# Fitting a nanobody to a peptidoglycan lytic exotransglycosylase

How can a binder cover greasy side chains without stranding the polar groups beside them? That is the problem at this largely helical site on a peptidoglycan lytic exotransglycosylase from Enterobacterales, where aliphatic and aromatic residues mingle with hydroxyls, charges and exposed backbone.

Target sequence: MKFSLSQWSRLGMLCAMLVLAGCAGKKQRVSYDPHAYDEAIEDAADEYDIDARLITAMIKVESGFNPSAVSQSNAIGLMQLKADTAGCDAYRYKGKRGCPDEDDLLDPDTNIDLGAAYLAVLQKQQLKGIDDPVTLRYATIIAYVNGTGALLRTFSSNRQQAISIINTLSPDAFNWHVRKYHPAPQAPRHLMKVETAYEQL

Starting nanobody (VHH): QVQLQESGGGLVQAGGSLRLSCKASGITVRNALVTWYRQAPGKERELVALISDRGKTATVDSVKGRFTISRDNVQNTVYLEMNNLKPEDTAVYYCNALVLKEGKAYWGQGTQVTVSS

Predicted complex (target, then binder):
Amino acid sequence: MKFSLSQWSRLGMLCAMLVLAGCAGKKQRVSYDPHAYDEAIEDAADEYDIDARLITAMIKVESGFNPSAVSQSNAIGLMQLKADTAGCDAYRYKGKRGCPDEDDLLDPDTNIDLGAAYLAVLQKQQLKGIDDPVTLRYATIIAYVNGTGALLRTFSSNRQQAISIINTLSPDAFNWHVRKYHPAPQAPRHLMKVETAYEQL
Amino acid sequence: QVQLQESGGGLVQAGGSLRLSCKASGITVRNALVTWYRQAPGKERELVALISDRGKTATVDSVKGRFTISRDNVQNTVYLEMNNLKPEDTAVYYCNALVLKEGKAYWGQGTQVTVSS
């Protein structure tokens, strides 16, 4: 029995794909220019009335300013958007039909625009009624990574009641509550990373 | 050593009243977010009422107008005044204190409330 050349090529390609997956993990350590997108960030912040500093902090934590970043769960680009969820919500917020293509999310200006629109969906629609701007920022970050429903259910099964309870809390009390009681431990860790970046800007 | 001691539970007729107490030692309730939770058999633990670190209070809709949370800083105690009790209020009631300076939560042992029809 002899190996065919096609068997050797397939085996080599499988090994190369495994090596590329390992190398993709190392790309998260590559430093990109944090100022390359300042104009796109300011434009999106002005358009959607979203804090530009928050957009920048999100980009730093989500992709490290790598416009080509793609996660294993298919979160794409500078703000790590999923085309079929956050992308669709962003399109709807902008008055557009359907959802963006994944290739659209690799474009830095498009990714930032849709990511800022999605932050506006979270802040102005899903989390509407949170009156402390610091608490709203914290809640927005948590909802960005794990959804609004999981966050609000830590306070009440009723959305309006959850918002009312949140408004009794200081930002610090909100932060510690989420750290202790959010069902996804990644959510409070993500909040801490984004807030650290936010404070440094 | 931090301890939260619940008391004031028991058996009561529907329409009756109870006052639960959460006496703290080793922490100051004024510096904490203090929450009453309850857990009925076979159900998830649920938030009932809280008094925030800012001194604001909230109650869930199922008990609004019937339950009142308050704090006595001199006695270092948080109260849950429960009026017009219903069989569906039957649960173990737990006090939770989240101490913000520490970022640490403490639980009491719970006190049983049983409301008979």

All structures and outcomes here are computed predictions for the interface, not measurements. Numbering is sequential along each chain rather than by an antibody scheme. Substitutions are always in the binder, and each variant is built on and compared with the reference, the best design so far.

## 1. Leu33Trp

Q: What does Leu33Trp do in CDR1?

A: It is predicted to diminish binding sharply. Leu33 rests against target Leu169, but the tryptophan variant has no reliable pose. The large ring may lack room among its present neighbours.

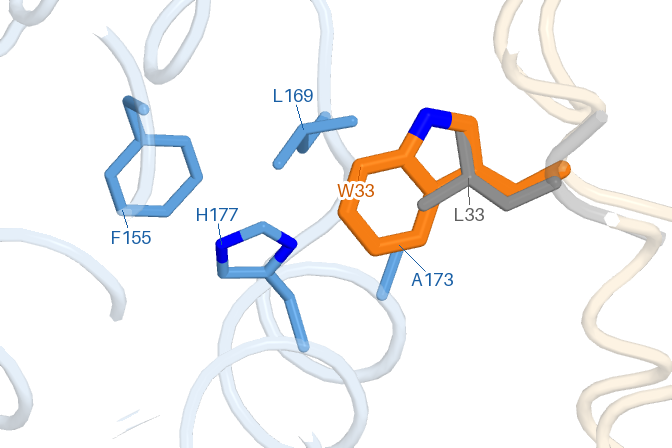
Leu33Trp near target Leu169, Ala173 and His177, with the old side chain gray, the new one orange and target residues blue. These views use one predicted model apiece and draw its polar contacts as dashes; the text follows the consensus of the predictions, so the two can differ.

## 2. Gly103Asp

Q: How does Gly103Asp fare in CDR3?

A: It ranks far worse. Aspartate keeps glycine's backbone hydrogen bond to target Lys180, adds salt bridges to Arg179 and Lys180, and touches Trp176. These gains do not explain the result; perhaps the loop needs glycine's flexibility.

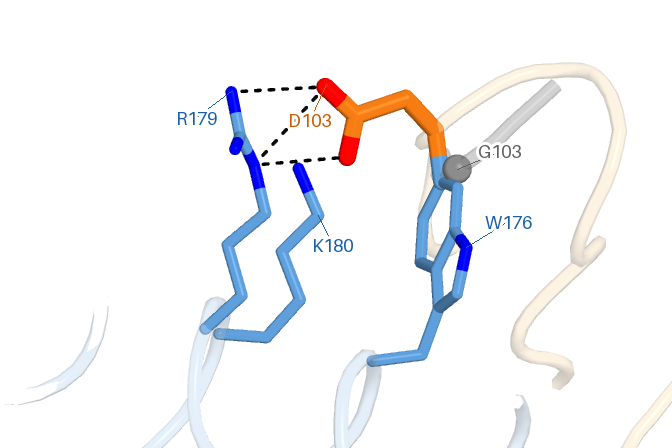
Gly103Asp with target Trp176, Arg179 and Lys180.

## 3. Leu98Gln

Q: What follows from Leu98Gln, also in CDR3?

A: The modelled interface deteriorates badly. Leu98 lies against target Trp176, and with glutamine no dependable placement emerges. A polar amide probably suits this hydrophobic spot poorly.

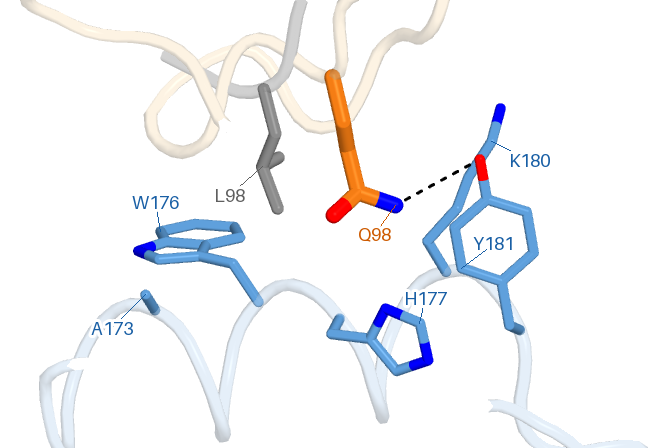
Leu98Gln with target Trp176, His177 and Tyr181.

## 4. Arg54Phe

Q: What is the effect of Arg54Phe in CDR2?

A: Predicted binding is greatly diminished. Arginine hydrogen-bonds to the backbone of target Asn167 and Leu169, whereas phenylalanine only leans on Leu169 and Ser170. Binder Ser52 also loses its packing against Thr168. This exposed backbone may prefer a polar neighbour.

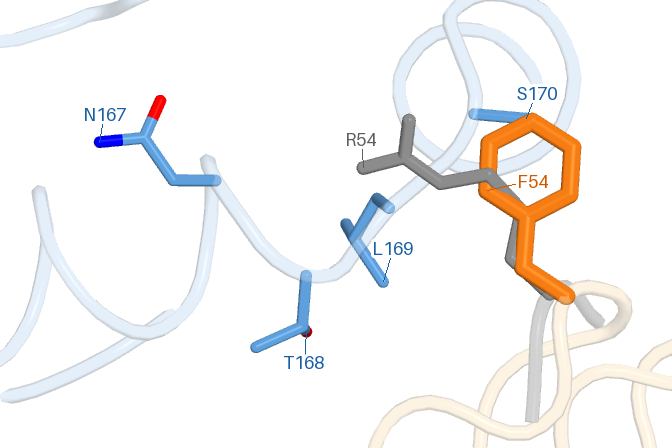
Arg54Phe beside target Asn167, Leu169 and Ser170.

## 5. Ser52Gln/Asp53Arg/Ala105Trp

Q: What comes of Ser52Gln/Asp53Arg/Ala105Trp, spanning CDR2 and CDR3?

A: The variant ranks much worse, with no trustworthy pose. In the reference, Ser52 hydrogen-bonds to target Thr168's backbone and Asp53 to Ser170, while Ala105 grazes Lys180 and Tyr181. All the replacements are larger, so crowding is plausible, but none can be singled out.

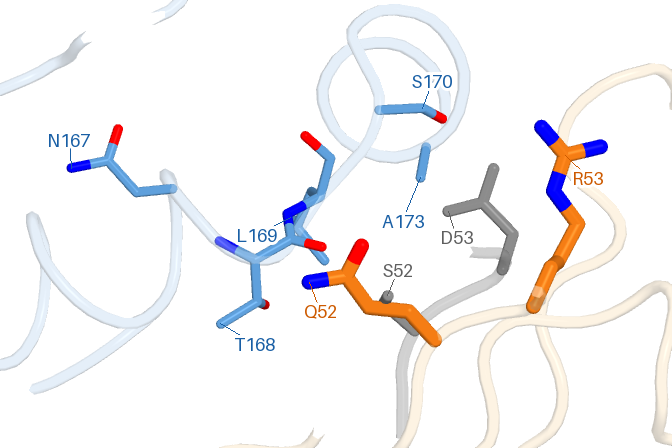
Ser52Gln/Asp53Arg, overlaid on the reference pose, near target Thr168, Leu169 and Ser170.

## 6. Thr57Met

Q: Does Thr57Met in CDR2 make a difference?

A: It ranks worse. Both side chains merely brush target Thr168, but binder Ser52 stops packing against that residue. The cost may be indirect, through a shift of the loop.

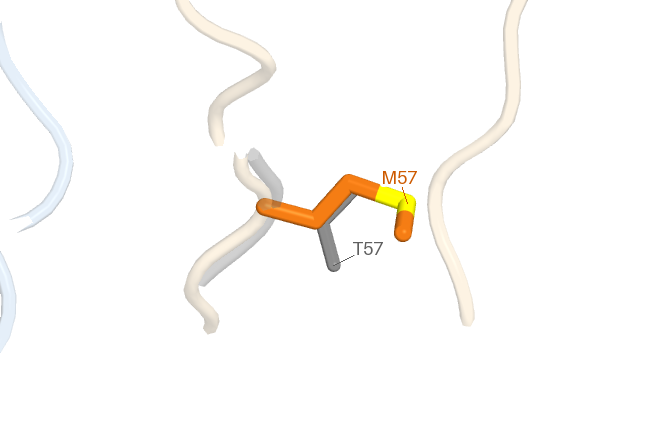
Thr57Met, with no target residue near enough to draw.

## 7. Leu100Phe

Q: Where does Leu100Phe in CDR3 lead?

A: To a severe deterioration of the modelled interface. Leu100 nestles against target Ala173 and Trp176, and its backbone hydrogen-bonds to Trp176. Phenylalanine leaves the pose uncertain, suggesting that shape matters here as well as hydrophobicity.

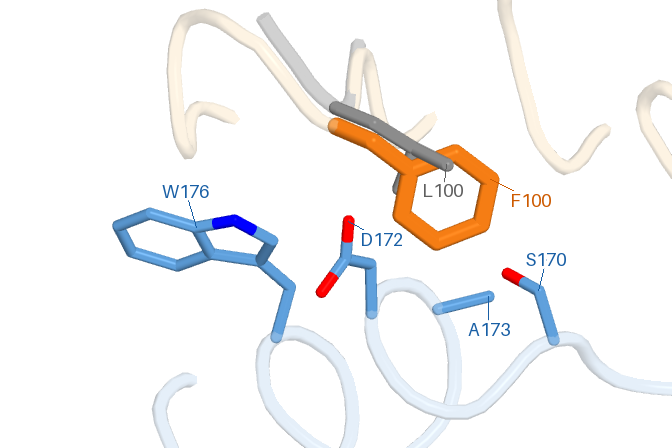
Leu100Phe, overlaid on the reference pose, near target Ala173 and Trp176.

## 8. Leu50Thr/Ser52Thr/Arg54Lys/Asn96Gly

Q: How does Leu50Thr/Ser52Thr/Arg54Lys/Asn96Gly compare?

A: Far worse in rank, and without a settled pose. The changes disturb CDR2's contacts with target Asn167 through Ser170, including Leu50's packing on Leu169. They also remove the CDR3 amide that hydrogen-bonds to Tyr181. Their separate costs are unknown.

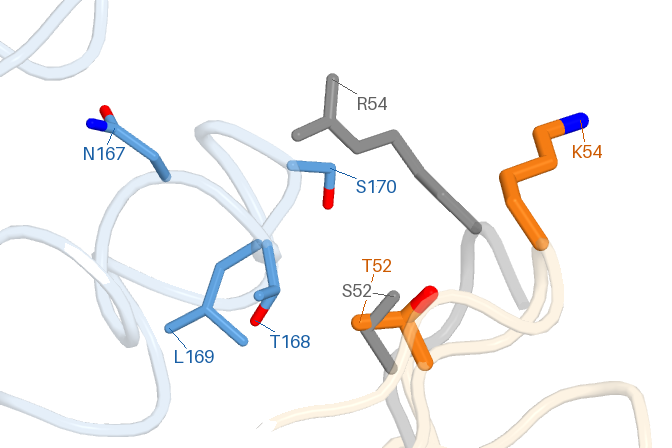
Ser52Thr/Arg54Lys, overlaid on the reference pose, beside target Asn167 through Ser170.

## 9. Ser52Asn/Arg54Gln/Leu100Val/Gly103Asp

Q: What about Ser52Asn/Arg54Gln/Leu100Val/Gly103Asp?

A: It is predicted to diminish binding greatly, and no credible placement is found. Both CDR2's backbone bonding and CDR3's fit against target Trp176 are at stake. Gly103Asp was costly alone, so the other substitutions need not all be harmful.

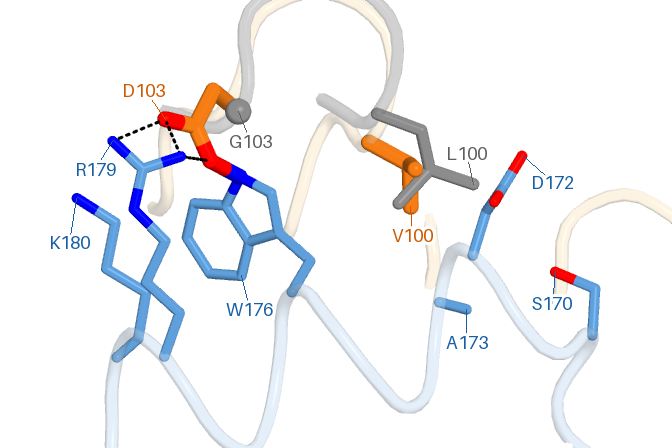
Leu100Val/Gly103Asp with target Ala173, Trp176, Arg179 and Lys180.

## 10. Ser52Asn

Q: What does Ser52Asn do by itself?

A: The modelled interface deteriorates steeply, leaving no reliable pose. Serine tucks against target Thr168 and Leu169 while bonding to Thr168's backbone. Asparagine can also donate hydrogen bonds, but probably needs more room or another angle.

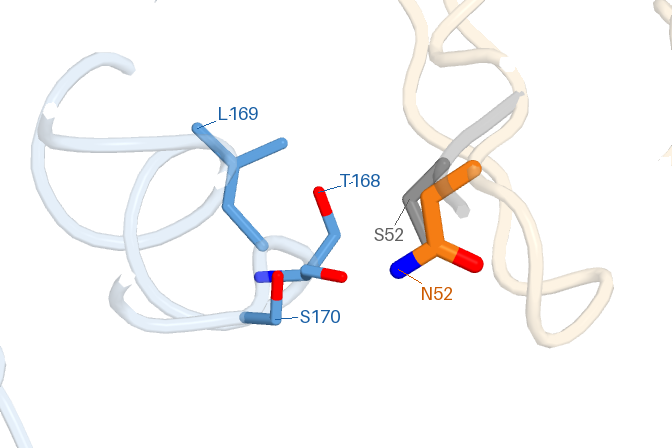
Ser52Asn, overlaid on the reference pose, near target Thr168, Leu169 and Ser170.

## 11. Arg54Gln/Leu100Ile/Lys104Ser

Q: How does Arg54Gln/Leu100Ile/Lys104Ser fare?

A: It ranks better and becomes the reference. Gln54 stays against target Ser170 but lacks arginine's backbone bonds. Ile100 packs against Asp172 and Ala173 and retains the backbone bond to Trp176, while CDR3 position 104 still only skims Lys180. Binder Leu98 now reaches His177, and Ala105 meets Lys180. CDR3 may sit more snugly, though no single substitution can take the credit.

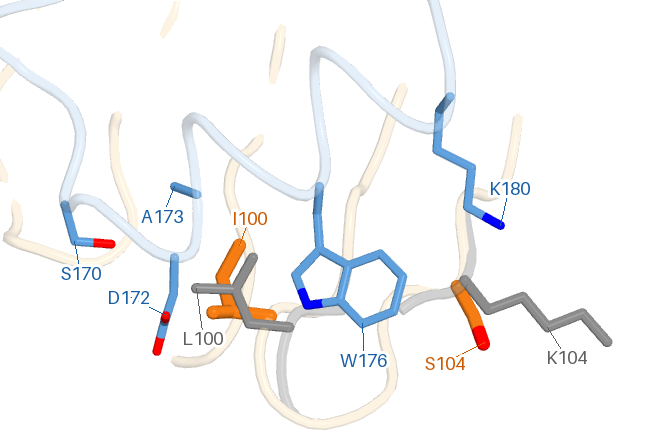
Leu100Ile/Lys104Ser with target Asp172, Ala173, Trp176 and Lys180.

## 12. Gln54Arg/Ser104Gly/Ala105Asp

Q: What results from Gln54Arg/Ser104Gly/Ala105Asp?

A: A much worse ranking. Arg54 forms a salt bridge with target Asp132, and Asp105 with Lys180, while Gly104 has no steady contact. However, binder Asn96 loses its bond to Tyr181, Leu98 leaves His177, and framework Asp61 stops packing against Gln161. The new charge pairs apparently cannot offset a poorer overall fit.

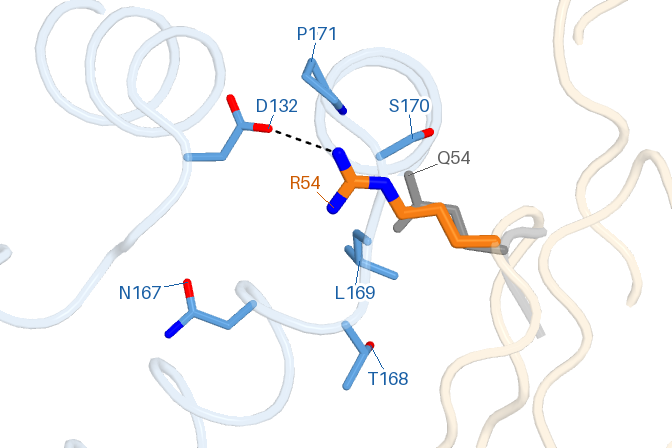
Gln54Arg with target Asp132, Asn167 and Ser170.

## 13. Leu33Trp/Gly55Asp/Leu98Ala/Ala105Glu

Q: What does Leu33Trp/Gly55Asp/Leu98Ala/Ala105Glu do across the CDRs?

A: It is predicted to boost binding, and all its substitutions carry forward. Trp33 extends beyond target Leu169 to Trp176 and His177. Ala98 keeps Trp176 but gives up His177 and Lys180. Since Leu33Trp ranked far worse alone, shrinking residue 98 plausibly makes room for the ring, though that pair is not tested separately.

Glu105 lies against Trp176, forms a salt bridge with Lys180 and hydrogen-bonds to Tyr181, helped perhaps by its longer reach than aspartate. Position 55 still has no steady contact. Binder Asp53 and Gln54 gain bonds to the backbone of Ser170 and Thr168, respectively, while framework Val60 and Asp61 release Gln161.

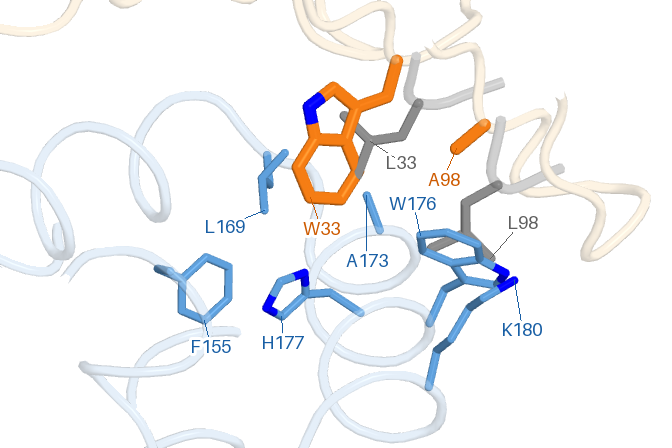
Leu33Trp/Leu98Ala with target Leu169, Trp176 and His177.

## 14. Asp53Met

Q: What is the outcome of Asp53Met in CDR2?

A: The modelled interface deteriorates heavily, and the pose becomes doubtful. Asp53 hydrogen-bonds to both the side chain and backbone of target Ser170. Methionine is a poor hydrogen-bond acceptor, which likely explains the loss.

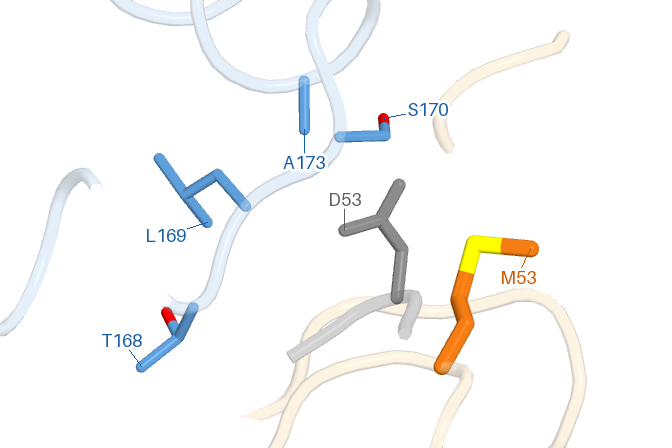
Asp53Met, overlaid on the reference pose, near target Leu169 and Ser170.

## 15. Leu50Tyr/Ser52Gly/Lys56Ile/Ile100Leu

Q: How does Leu50Tyr/Ser52Gly/Lys56Ile/Ile100Leu compare?

A: It ranks far worse and cannot be placed dependably. Binder Leu50, Ser52 and Lys56 all touch target Thr168, and glycine lacks serine's hydroxyl. Leucine at 100 was accommodated earlier, making the CDR2 changes likelier, though unproven, causes.

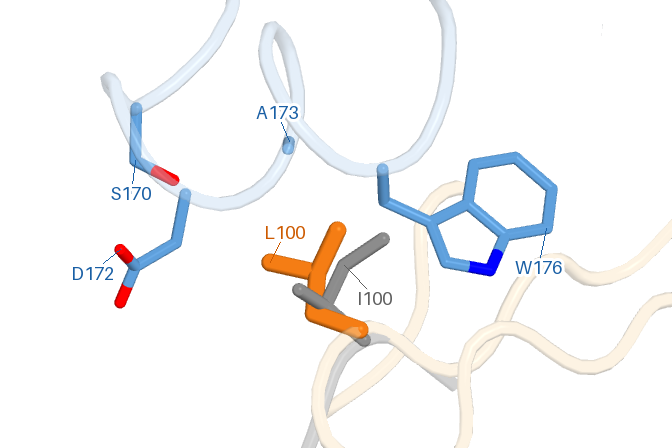
Ile100Leu, overlaid on the reference pose, near target Asp172, Ala173 and Trp176.

## 16. Leu50Val/Ser52Arg/Asp53Tyr/Ile100Ser

Q: What happens with Leu50Val/Ser52Arg/Asp53Tyr/Ile100Ser?

A: Predicted binding is diminished drastically, with no convincing pose. Bulky residues replace the small partners of target Thr168 and Ser170, while the hydrophobic side chains facing Ile165 and Ala173 shrink. Either change could contribute.

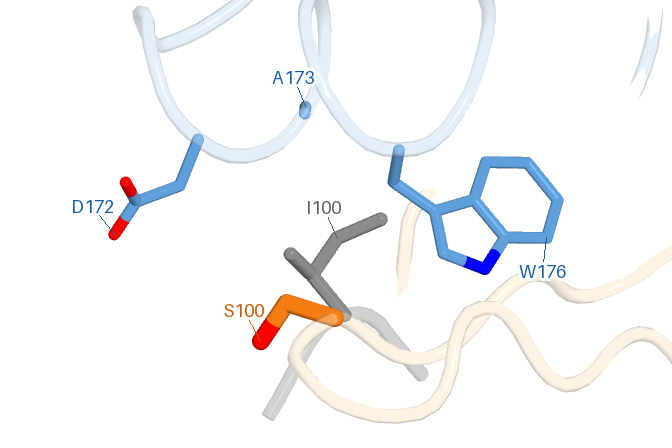
Ile100Ser, overlaid on the reference pose, near target Asp172, Ala173 and Trp176.

## 17. Ala58Leu

Q: What does Ala58Leu do in CDR2?

A: The modelled interface improves, and the substitution is kept. Alanine scarcely reaches the target helix in this reference, whereas leucine packs against Ser164, Ile165 and Thr168. Binder framework Leu47 also meets Ile165. The larger side chain seems to fill an underused space.

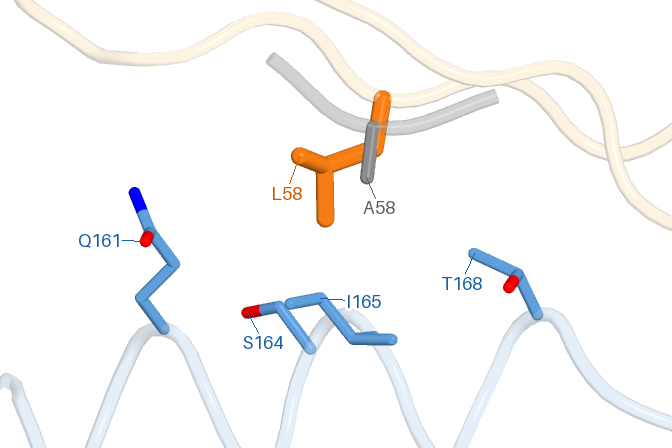
Ala58Leu with target Ser164, Ile165 and Thr168.

## What the predictions favor

Variant 17 is the best overall, ranking far better than the start with a confidently predicted interface. It carries Leu33Trp/Arg54Gln/Gly55Asp/Ala58Leu/Leu98Ala/Leu100Ile/Lys104Ser/Ala105Glu.

Final sequence: QVQLQESGGGLVQAGGSLRLSCKASGITVRNAWVTWYRQAPGKERELVALISDQDKTLTVDSVKGRFTISRDNVQNTVYLEMNNLKPEDTAVYYCNAAVIKEGSEYWGQGTQVTVSS

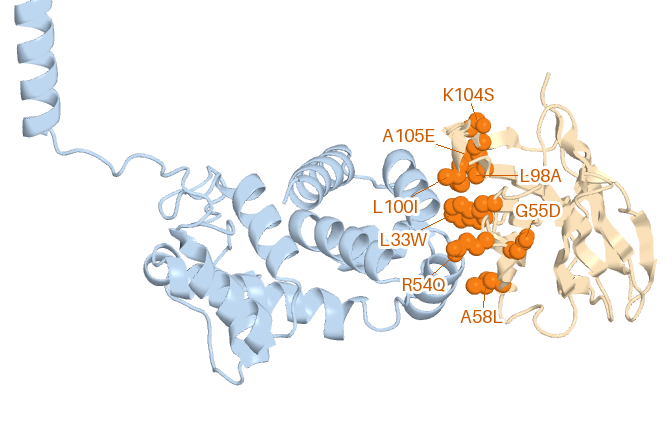
The final complex, with the target pale blue, the binder pale orange and side chains that differ from the start as orange spheres.

Along the target's Thr168 to Ser170 stretch, the predictions favor polar binder residues: a small hydroxyl at 52, a carboxylate at 53 and an amide at 54. Beside these, leucines at 47, 50 and 58 cover target Ile165.

The target face formed by Leu169, Ala173, Trp176 and His177 favors fitted hydrophobic groups: binder Trp33 together with a small Ala98, and an aliphatic Ile100. At its edge, binder Glu105 suits target Lys180 and Tyr181.

The predictions argue against enlarging binder Ser52, putting hydrophobic residues at 53 or 54, glutamine at 98 or phenylalanine at 100, and introducing Trp33 without making room. Gly103 and Thr57 are better left alone than changed to aspartate and methionine, and an added salt bridge is no guarantee of a better modelled interface.